# Antibody Fv design against a Paenibacillus DUF2384 domain-containing protein

Target sequence: MREIYLKEFKEDSWEEMVQLYQELYNEVEPGLRTRVESSGIPEDILRVLLPDMGEYLLTWMEEQVPALGYEKPSDYLKTAEGTRALKSAILRMPR

Starting antibody Fv: VH: EVQLVQSGAEVKKPGSSVKVSCKASGGSSSVFLVSWVRQAPGQGLEWMGAIITGPGRTNYAQKFQGRVTITADESTSTAYMELSSLRSEDTAVYYCAREYFPFTSEGYWGQGTLVTVSS VL: NFMLTQPHSVSESPGKTVTISCTRSSGDITDGYVQWYQQRPGSAPTTVIYEDSSRSSGVPDRFSGSIDSSSNSASLTISGLKTEDEADYYCQSNDNLLRVWVFGGGTKLTVL

Predicted complex (target, then binder):
């Protein structure tokens, strides 16, 4: 799964999605933002996911996800290549 | 296996509103994406909108923007779709479909709710 | 946003293989996951394929989903066709920037 996602990563699309989520992220409750900003999740990924997932994001980071080959999102984040693969998957998910 | 049970068929007059419910069995505190899809007689599937439960974020198809409201009540594991200003062309079977958000399972469909709009 | 185009109908004999195409009109087919739904007459749809190629629980392995970036399309392939496979089949994907869902027009599969 990682190789498929990494090959298909579109950085311009990712940057556009991050921009679209900026206002949505600013509307998230400040206490929640502060808690998740200390989690080690990259800022751009937090911006895209937190508005839709809320606090569940922290739990999901540790779940074995079928679309990620039953690996954890937090394990993807351990490498730069894994992080790009995770972003590629996030770009495709239904919302 | 998750089962989605929708509210019963309704007959409505033009200009009125309808609210359809979609209740999941075996409730969970996970975040779900719940989509509403309709099918007019003899026609294909038409997406109306969706809600991501938890924060309660909604997205609507442009065609229905301003007429549709989608909500969820996590305490009862129930999603709702309300369509206002009904017209005869809104006669359709209305379906809910639900999946874990994000990425985590296959989607399940409710049995459908027939809404008939006639004078 | 984009359209998803499916053949209106396909037919094939029992035991044979059929492929139903789903072509994306603009943007890349890989920009959103593709789902496939089966709808038997008088019934609600059921999900047969999600996330491009994952089979739903209870769906036999003779159903498969695939993506072809070069033709900008997704395909549902059903091998070993059975009469119970007669149904309408819909593909669906999403426009993640507009945050909307798009369904194909549907394909009626007849097993002769």

The site on this Paenibacillus DUF2384 protein comprised its C-terminal residues, Leu91 to Arg95, and nearby helices and loops bearing Tyr5, Lys10, Met17, Asp52 and Trp60. Numbering is sequential along each chain. All structures and binding outcomes were predicted by a model, and none was tested experimentally.

## Light-chain Tyr33→Phe/Leu97→Phe

Light-chain Tyr33→Phe/Leu97→Phe improved predicted binding and was carried forward. Phe33 gave up a hydrogen bond to target Tyr5 but still packed against Tyr5, Arg92 and Met93, and kept its backbone hydrogen bond with Arg92. Phe97 lay along target Ser13, Glu16 and Met17, where leucine had covered Glu16, Met17 and Leu20. A broader ring may have suited that helix, although neither replacement was tested alone.

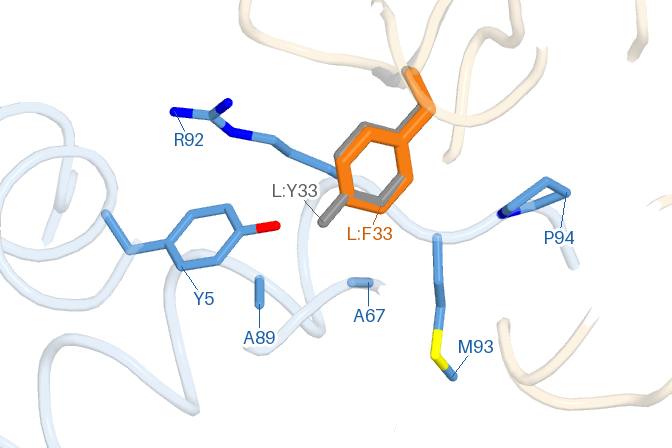
Light-chain Tyr33→Phe, with the old side chain gray, the new one orange, and target residues including Tyr5, Arg92 and Met93 blue. These views use one predicted model apiece and draw its polar contacts as dashes; the text goes by what most predictions agree on, which may be fewer bonds.

## Heavy-chain Leu33→Ile/Phe103→Gly/Thr104→Ala and light-chain Gly32→Ala

Computed binding went up with heavy-chain Leu33→Ile/Phe103→Gly/Thr104→Ala and light-chain Gly32→Ala, and all four were kept. Gly103 gave up the ring's packing against a hydrophobic target patch around Trp60, Val65 and Met93, while light-chain Phe33 gained contact with target Ala67. Ile33 stayed against target Arg95, and the two alanines made little or no contact. These contacts did not readily explain the gain.

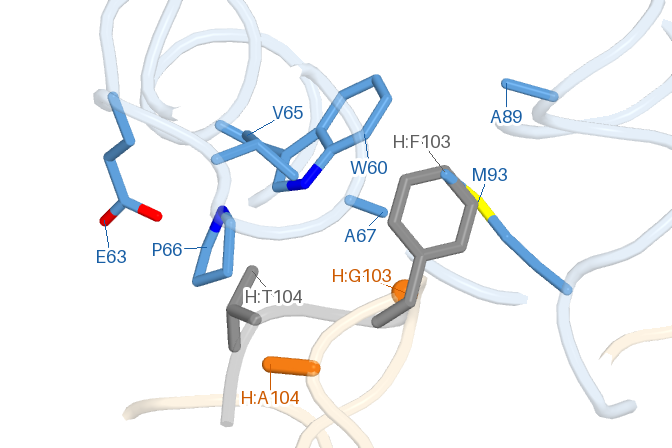
Heavy-chain Phe103→Gly/Thr104→Ala with target Trp60, Val65, Ala67 and Met93.

## Heavy-chain Gly54→Arg/Pro55→Ser

The heavy-chain Gly54→Arg/Pro55→Ser mutant was more likely to bind, by the model, and became the best design so far. Proline had only rested against target Asp52, whereas serine also formed a hydrogen bond with it. Arg54 brushed target Asp52, Met53 and Tyr56. A hydrogen-bond donor and a nearby positive charge could both have suited the acidic side chain.

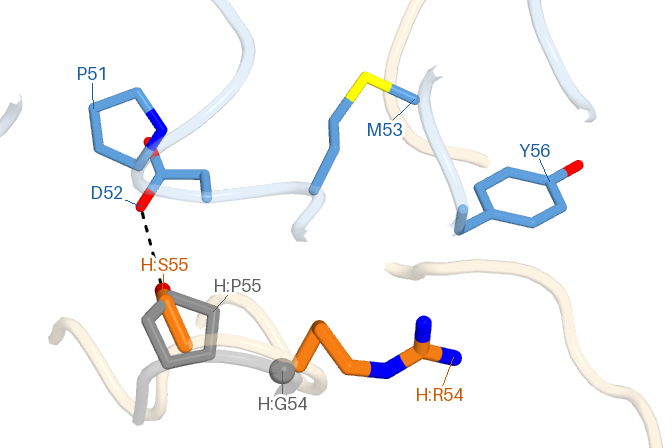
Heavy-chain Gly54→Arg/Pro55→Ser with target Asp52, Met53 and Tyr56.

## Heavy-chain Ser105→Gly and light-chain Phe97→Met

Heavy-chain Ser105→Gly with light-chain Phe97→Met left predicted binding essentially unchanged and was not kept. Methionine covered target Ser13, Glu16, Met17 and Leu20, as phenylalanine did in the best design so far, suggesting that this surface did not require an aromatic ring. Position 105 only grazed target Pro66 in either form.

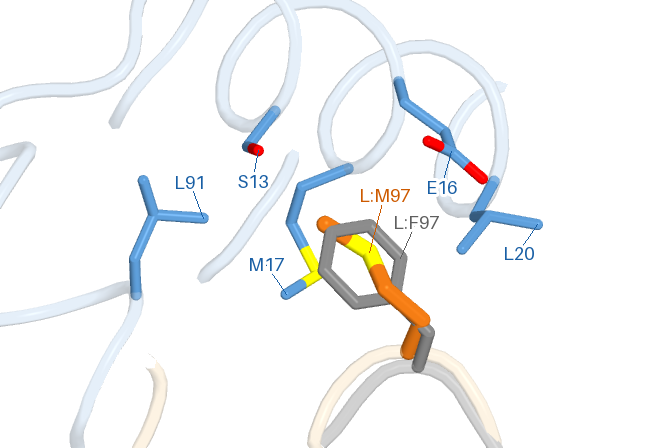
Light-chain Phe97→Met with target Ser13, Glu16, Met17 and Leu20.

## Heavy-chain Ser30→Arg/Phe101→Tyr

Computed binding held about level with heavy-chain Ser30→Arg/Phe101→Tyr, so the pair was set aside. Arg30 preserved a hydrogen bond to target Tyr56, packed against it and added a salt bridge to Glu63. Tyr101 retained target Asp52, Met53 and Arg95 but lost Pro94. The extra charge pair brought no evident net benefit.

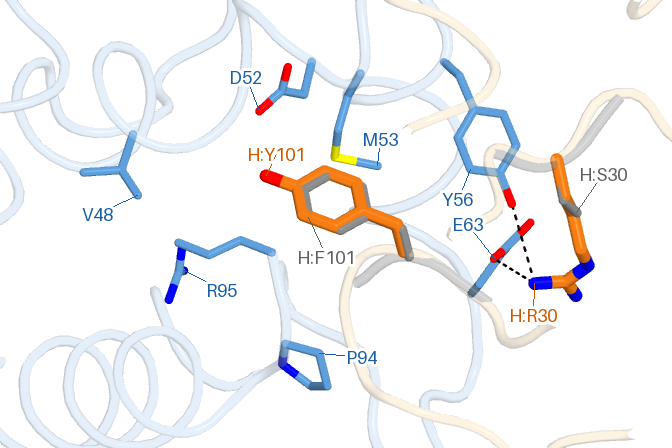
Heavy-chain Ser30→Arg/Phe101→Tyr with target Asp52, Tyr56, Glu63 and Arg95.

## Heavy-chain Glu99→Val/Ala104→Phe

Heavy-chain Glu99→Val/Ala104→Phe made little difference to predicted binding and was dropped. Target Pro94 lost its contacts with heavy-chain position 99 and light-chain Asn94 but gained one with Phe104. The new ring may have compensated for the lost packing.

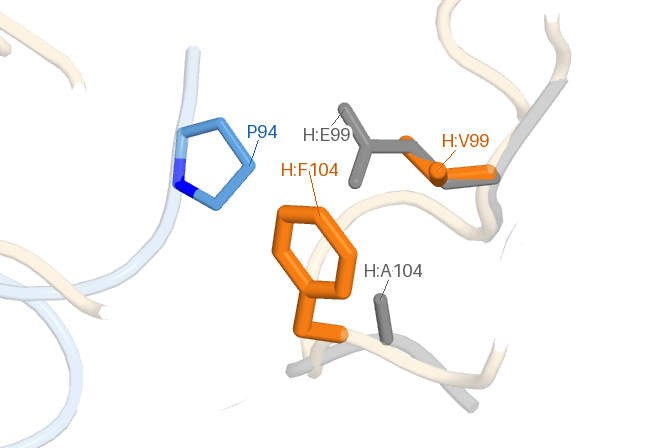
Heavy-chain Glu99→Val/Ala104→Phe with target Pro94.

## Light-chain Asp28→Gly/Asn94→Phe

The light-chain Asp28→Gly/Asn94→Phe mutant was, by the model, about as likely to bind as the best design so far, which stayed in place. Glycine removed a salt bridge to target Lys10, and Phe94 met target Pro94 as asparagine had. Either that bridge mattered little or the ring offset its loss.

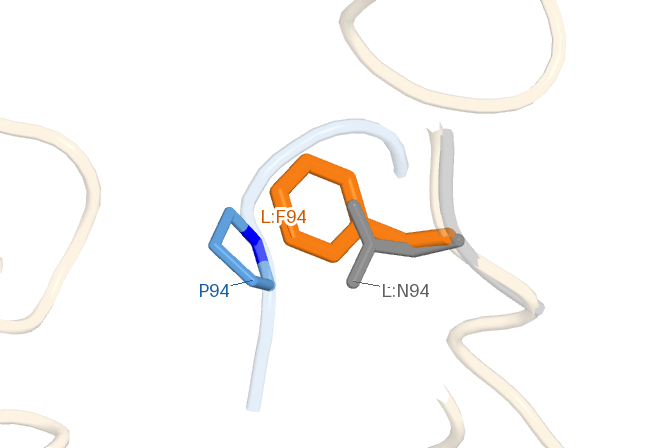
Light-chain Asn94→Phe with target Pro94.

## Heavy-chain Ser29→Phe/Glu99→Val

With heavy-chain Ser29→Phe/Glu99→Val, predicted binding hardly moved, and neither replacement was retained. Despite its size, Phe29 only skimmed target Tyr56, as serine had. Val99 and light-chain Asn94 again lacked packing on target Pro94, this time with no substitute, suggesting that those contacts were dispensable.

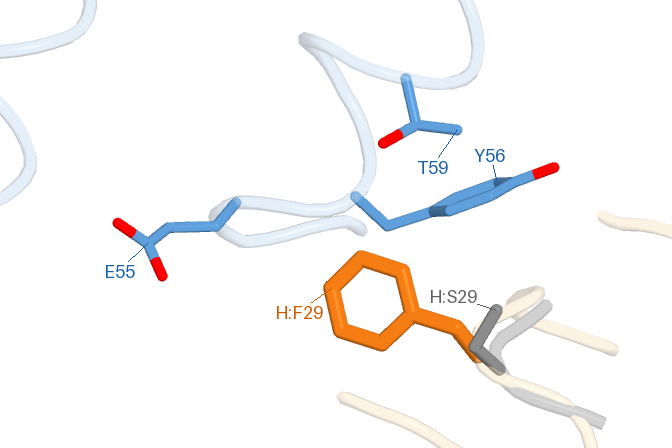
Heavy-chain Ser29→Phe with target Glu55, Tyr56 and Thr59.

## Heavy-chain Ser30→Ala/Glu99→Asp and light-chain Tyr50→Val/Asn96→Ser

Combining heavy-chain Ser30→Ala/Glu99→Asp with light-chain Tyr50→Val/Asn96→Ser left computed binding about the same, and the mutant was set aside. Ala30 traded a hydrogen bond to target Tyr56 for packing, while Asp99 and Val50 made no lasting contact. Asn96 had hydrogen-bonded to the backbone of target Leu91, Arg92 and Met93. The shorter serine kept the Leu91 bond and the packing on target Arg95, which may have been enough.

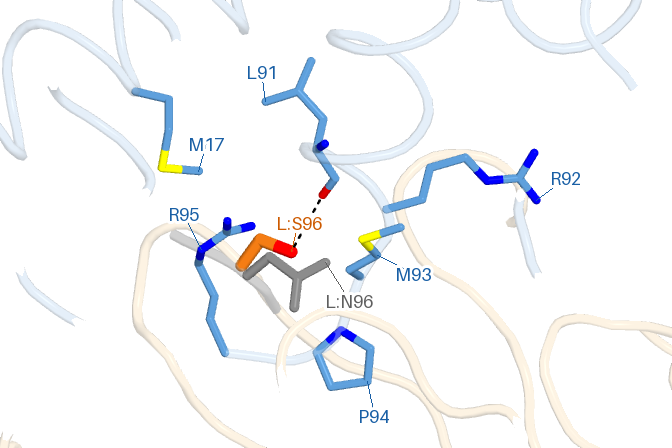
Light-chain Asn96→Ser with target Leu91, Arg92, Met93 and Arg95.

## Heavy-chain Arg54→Gly and light-chain Phe33→Tyr

Heavy-chain Arg54→Gly with light-chain Phe33→Tyr reduced predicted binding and was rejected. Tyr33 regained the hydrogen bond to target Tyr5 but lost packing on Tyr5 and Ala67, along with the backbone bond to Arg92. Accommodating the hydroxyl may have cost more than it returned. Gly54 also removed a positive charge near target Asp52, so the cause remained uncertain.

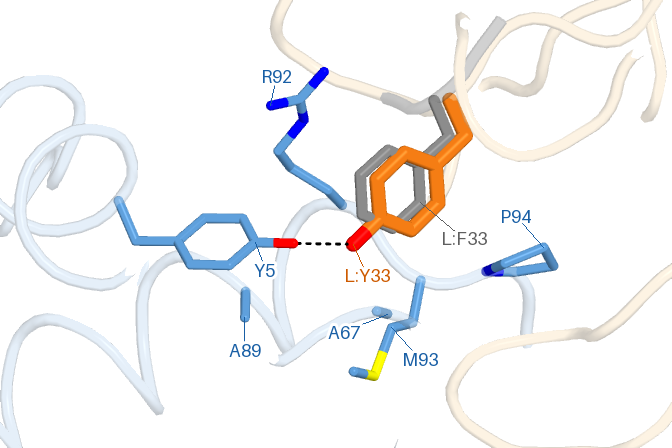
Light-chain Phe33→Tyr with target Tyr5, Ala67 and Arg92.

## Light-chain Ala32→Arg/Asn96→Leu

Computed binding went down with light-chain Ala32→Arg/Asn96→Leu, which was not kept. Leucine's nonpolar side chain could not reproduce asparagine's hydrogen bonds to the backbone of target Leu91, Arg92 and Met93. Arg32 took them over but brought its positive charge close to target Arg95, and light-chain Phe33 lost its backbone bond with target Arg92. Both the repulsion and that loss could have contributed.

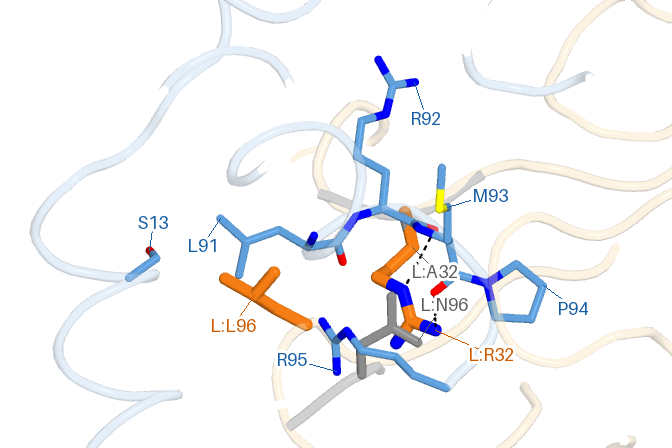
Light-chain Ala32→Arg/Asn96→Leu with target Leu91, Arg92, Met93 and Arg95.

## Heavy-chain Ser55→Pro and light-chain Phe33→Tyr

Heavy-chain Ser55→Pro with light-chain Phe33→Tyr was predicted to diminish binding sharply and was discarded. Proline, which cannot donate a hydrogen bond, left target Asp52 and rested on Met53. Tyr33 again bonded to target Tyr5 while losing Ala67 and the Arg92 backbone bond. Disturbing two parts of the site at once may explain the size of the drop.

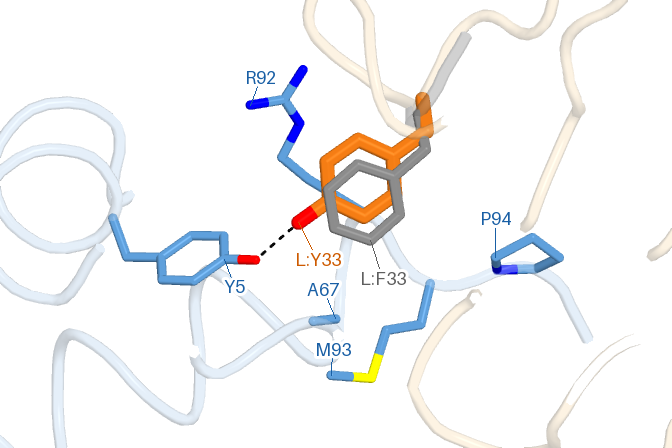
Light-chain Phe33→Tyr with target Tyr5, Ala67, Arg92 and Met93.

## Heavy-chain Val31→Tyr/Arg57→Ile

The heavy-chain Val31→Tyr/Arg57→Ile mutant was less likely to bind, by the model, and was dropped. Tyr31 lost valine's packing on target Tyr56. Target Asp52 lost both its salt bridge with Arg57 and its hydrogen bond with heavy-chain Ser55. Light-chain Arg99 formed a new bridge to that aspartate but released the target Arg95 backbone, apparently an inadequate exchange.

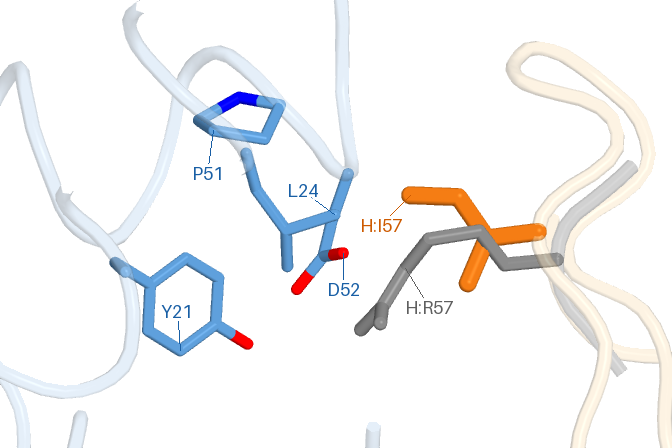
Heavy-chain Arg57→Ile with target Tyr21, Leu24, Pro51 and Asp52.

## Heavy-chain Arg57→Leu and light-chain Asp31→Lys/Phe33→Tyr/Tyr50→Phe

Predicted binding was reduced by heavy-chain Arg57→Leu with light-chain Asp31→Lys/Phe33→Tyr/Tyr50→Phe, and none was retained. Leu57 still touched target Leu24 but had no charge to pair with Asp52. Lys31 bonded to the backbone of target Glu8, while the light-chain salt bridges to target Lys10 disappeared. Tyr33 again lacked the backbone bond to target Arg92, and Phe50 made no stable contact. The effects of these losses could not be separated.

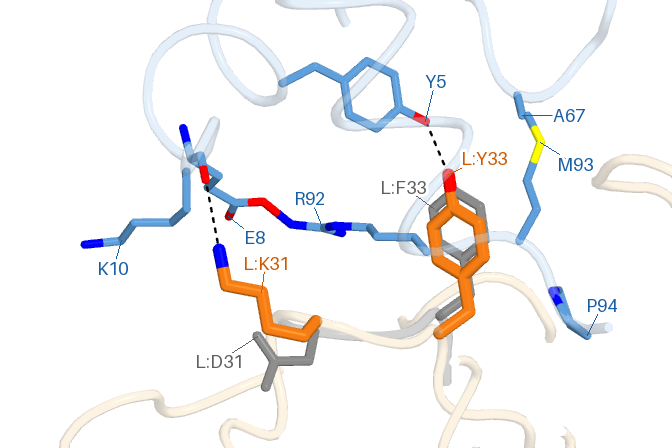
Light-chain Asp31→Lys/Phe33→Tyr with target Tyr5, Glu8, Lys10 and Arg92.

## Heavy-chain Ser55→Tyr and light-chain Phe97→Asp

With heavy-chain Ser55→Tyr and light-chain Phe97→Asp, computed binding went down steeply, and the mutant was rejected. The bulky Tyr55 lay against target Gly54 and lost serine's hydrogen bond to target Asp52. Asp97 gave up the packing along the target helix and placed a negative charge near its Glu16. Either mismatch, or both, could have driven the fall.

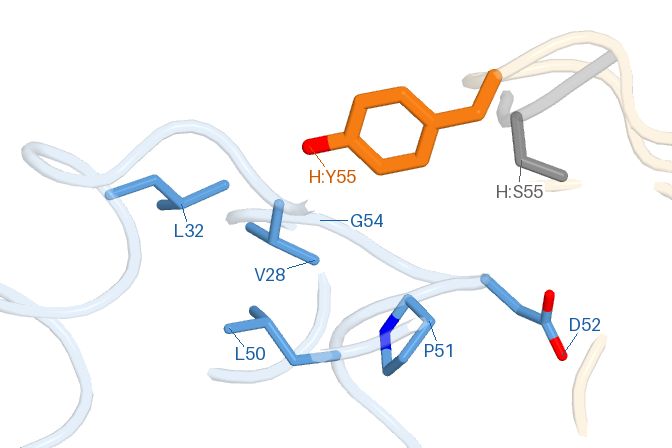
Heavy-chain Ser55→Tyr with target Pro51, Asp52 and Gly54.

## Heavy-chain Ser29→Tyr/Glu99→Met/Gly103→Met and light-chain Asp31→Trp

Heavy-chain Ser29→Tyr/Glu99→Met/Gly103→Met with light-chain Asp31→Trp left predicted binding roughly unchanged and was not adopted. Met103 reached the hydrophobic patch of target Trp60, Val65, Ala67 and Met93, while Tyr29, Met99 and Trp31 made little or no contact. The salt bridges to target Lys10 were lost. Gains and losses may have cancelled, or each may have been small.

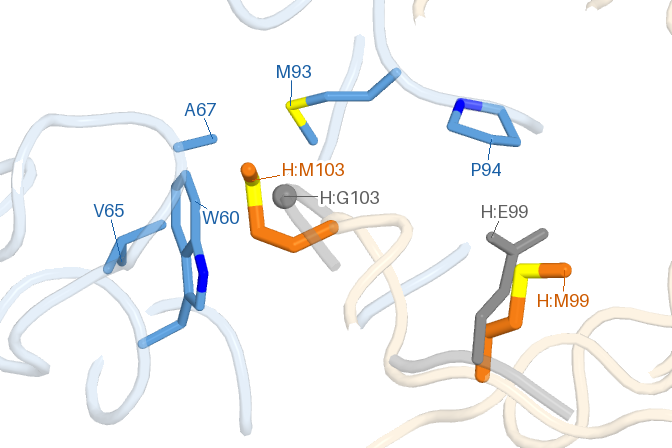
Heavy-chain Glu99→Met/Gly103→Met with target Trp60, Val65, Ala67, Met93 and Pro94.

## The resulting design

The best design overall was the third mutant, whose predicted binding was greatly improved over the start, with a confidently modelled interface. It carried heavy-chain Leu33→Ile/Gly54→Arg/Pro55→Ser/Phe103→Gly/Thr104→Ala and light-chain Gly32→Ala/Tyr33→Phe/Leu97→Phe.

Final antibody Fv: VH: EVQLVQSGAEVKKPGSSVKVSCKASGGSSSVFIVSWVRQAPGQGLEWMGAIITRSGRTNYAQKFQGRVTITADESTSTAYMELSSLRSEDTAVYYCAREYFPGASEGYWGQGTLVTVSS VL: NFMLTQPHSVSESPGKTVTISCTRSSGDITDAFVQWYQQRPGSAPTTVIYEDSSRSSGVPDRFSGSIDSSSNSASLTISGLKTEDEADYYCQSNDNFLRVWVFGGGTKLTVL

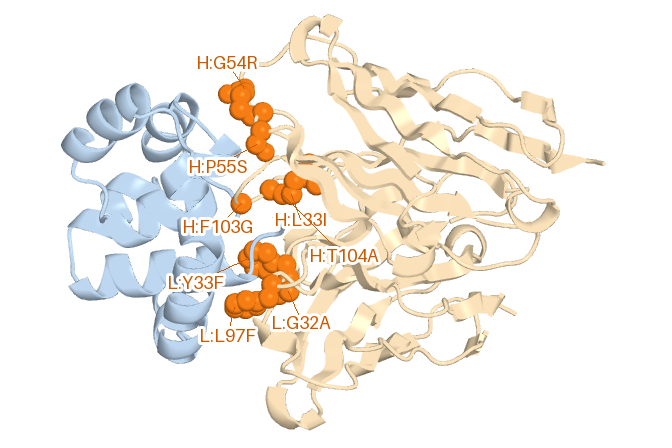
The final complex, with the target pale blue, the binder pale orange and side chains that differ from the start as orange spheres.

## What this target wanted from a binder

Every mutant combined replacements, so preferences at single positions were inferred. At target Asp52, the predictions favored a small hydrogen-bond donor and a positive charge, supplied by heavy-chain Ser55 and Arg57, possibly helped by Arg54. Along the target's C-terminus, they favored light-chain Phe33 with its backbone bond to target Arg92, a small residue at light-chain 32, and a polar asparagine or serine at light-chain 96. The target helix around Met17 suited a large nonpolar side chain, phenylalanine or methionine, at light-chain 97. Heavy-chain Phe101 and Pro102 supplied packing around target Met53, although their importance was little tested.

The predictions disfavored mutants with proline or tyrosine at heavy-chain 55, an aliphatic residue at heavy-chain 57, tyrosine at light-chain 33, or like charges beside target Glu16 or Arg95. Added bulk at heavy-chain 29, 103 or 104 brought no net predicted gain in the combinations tried.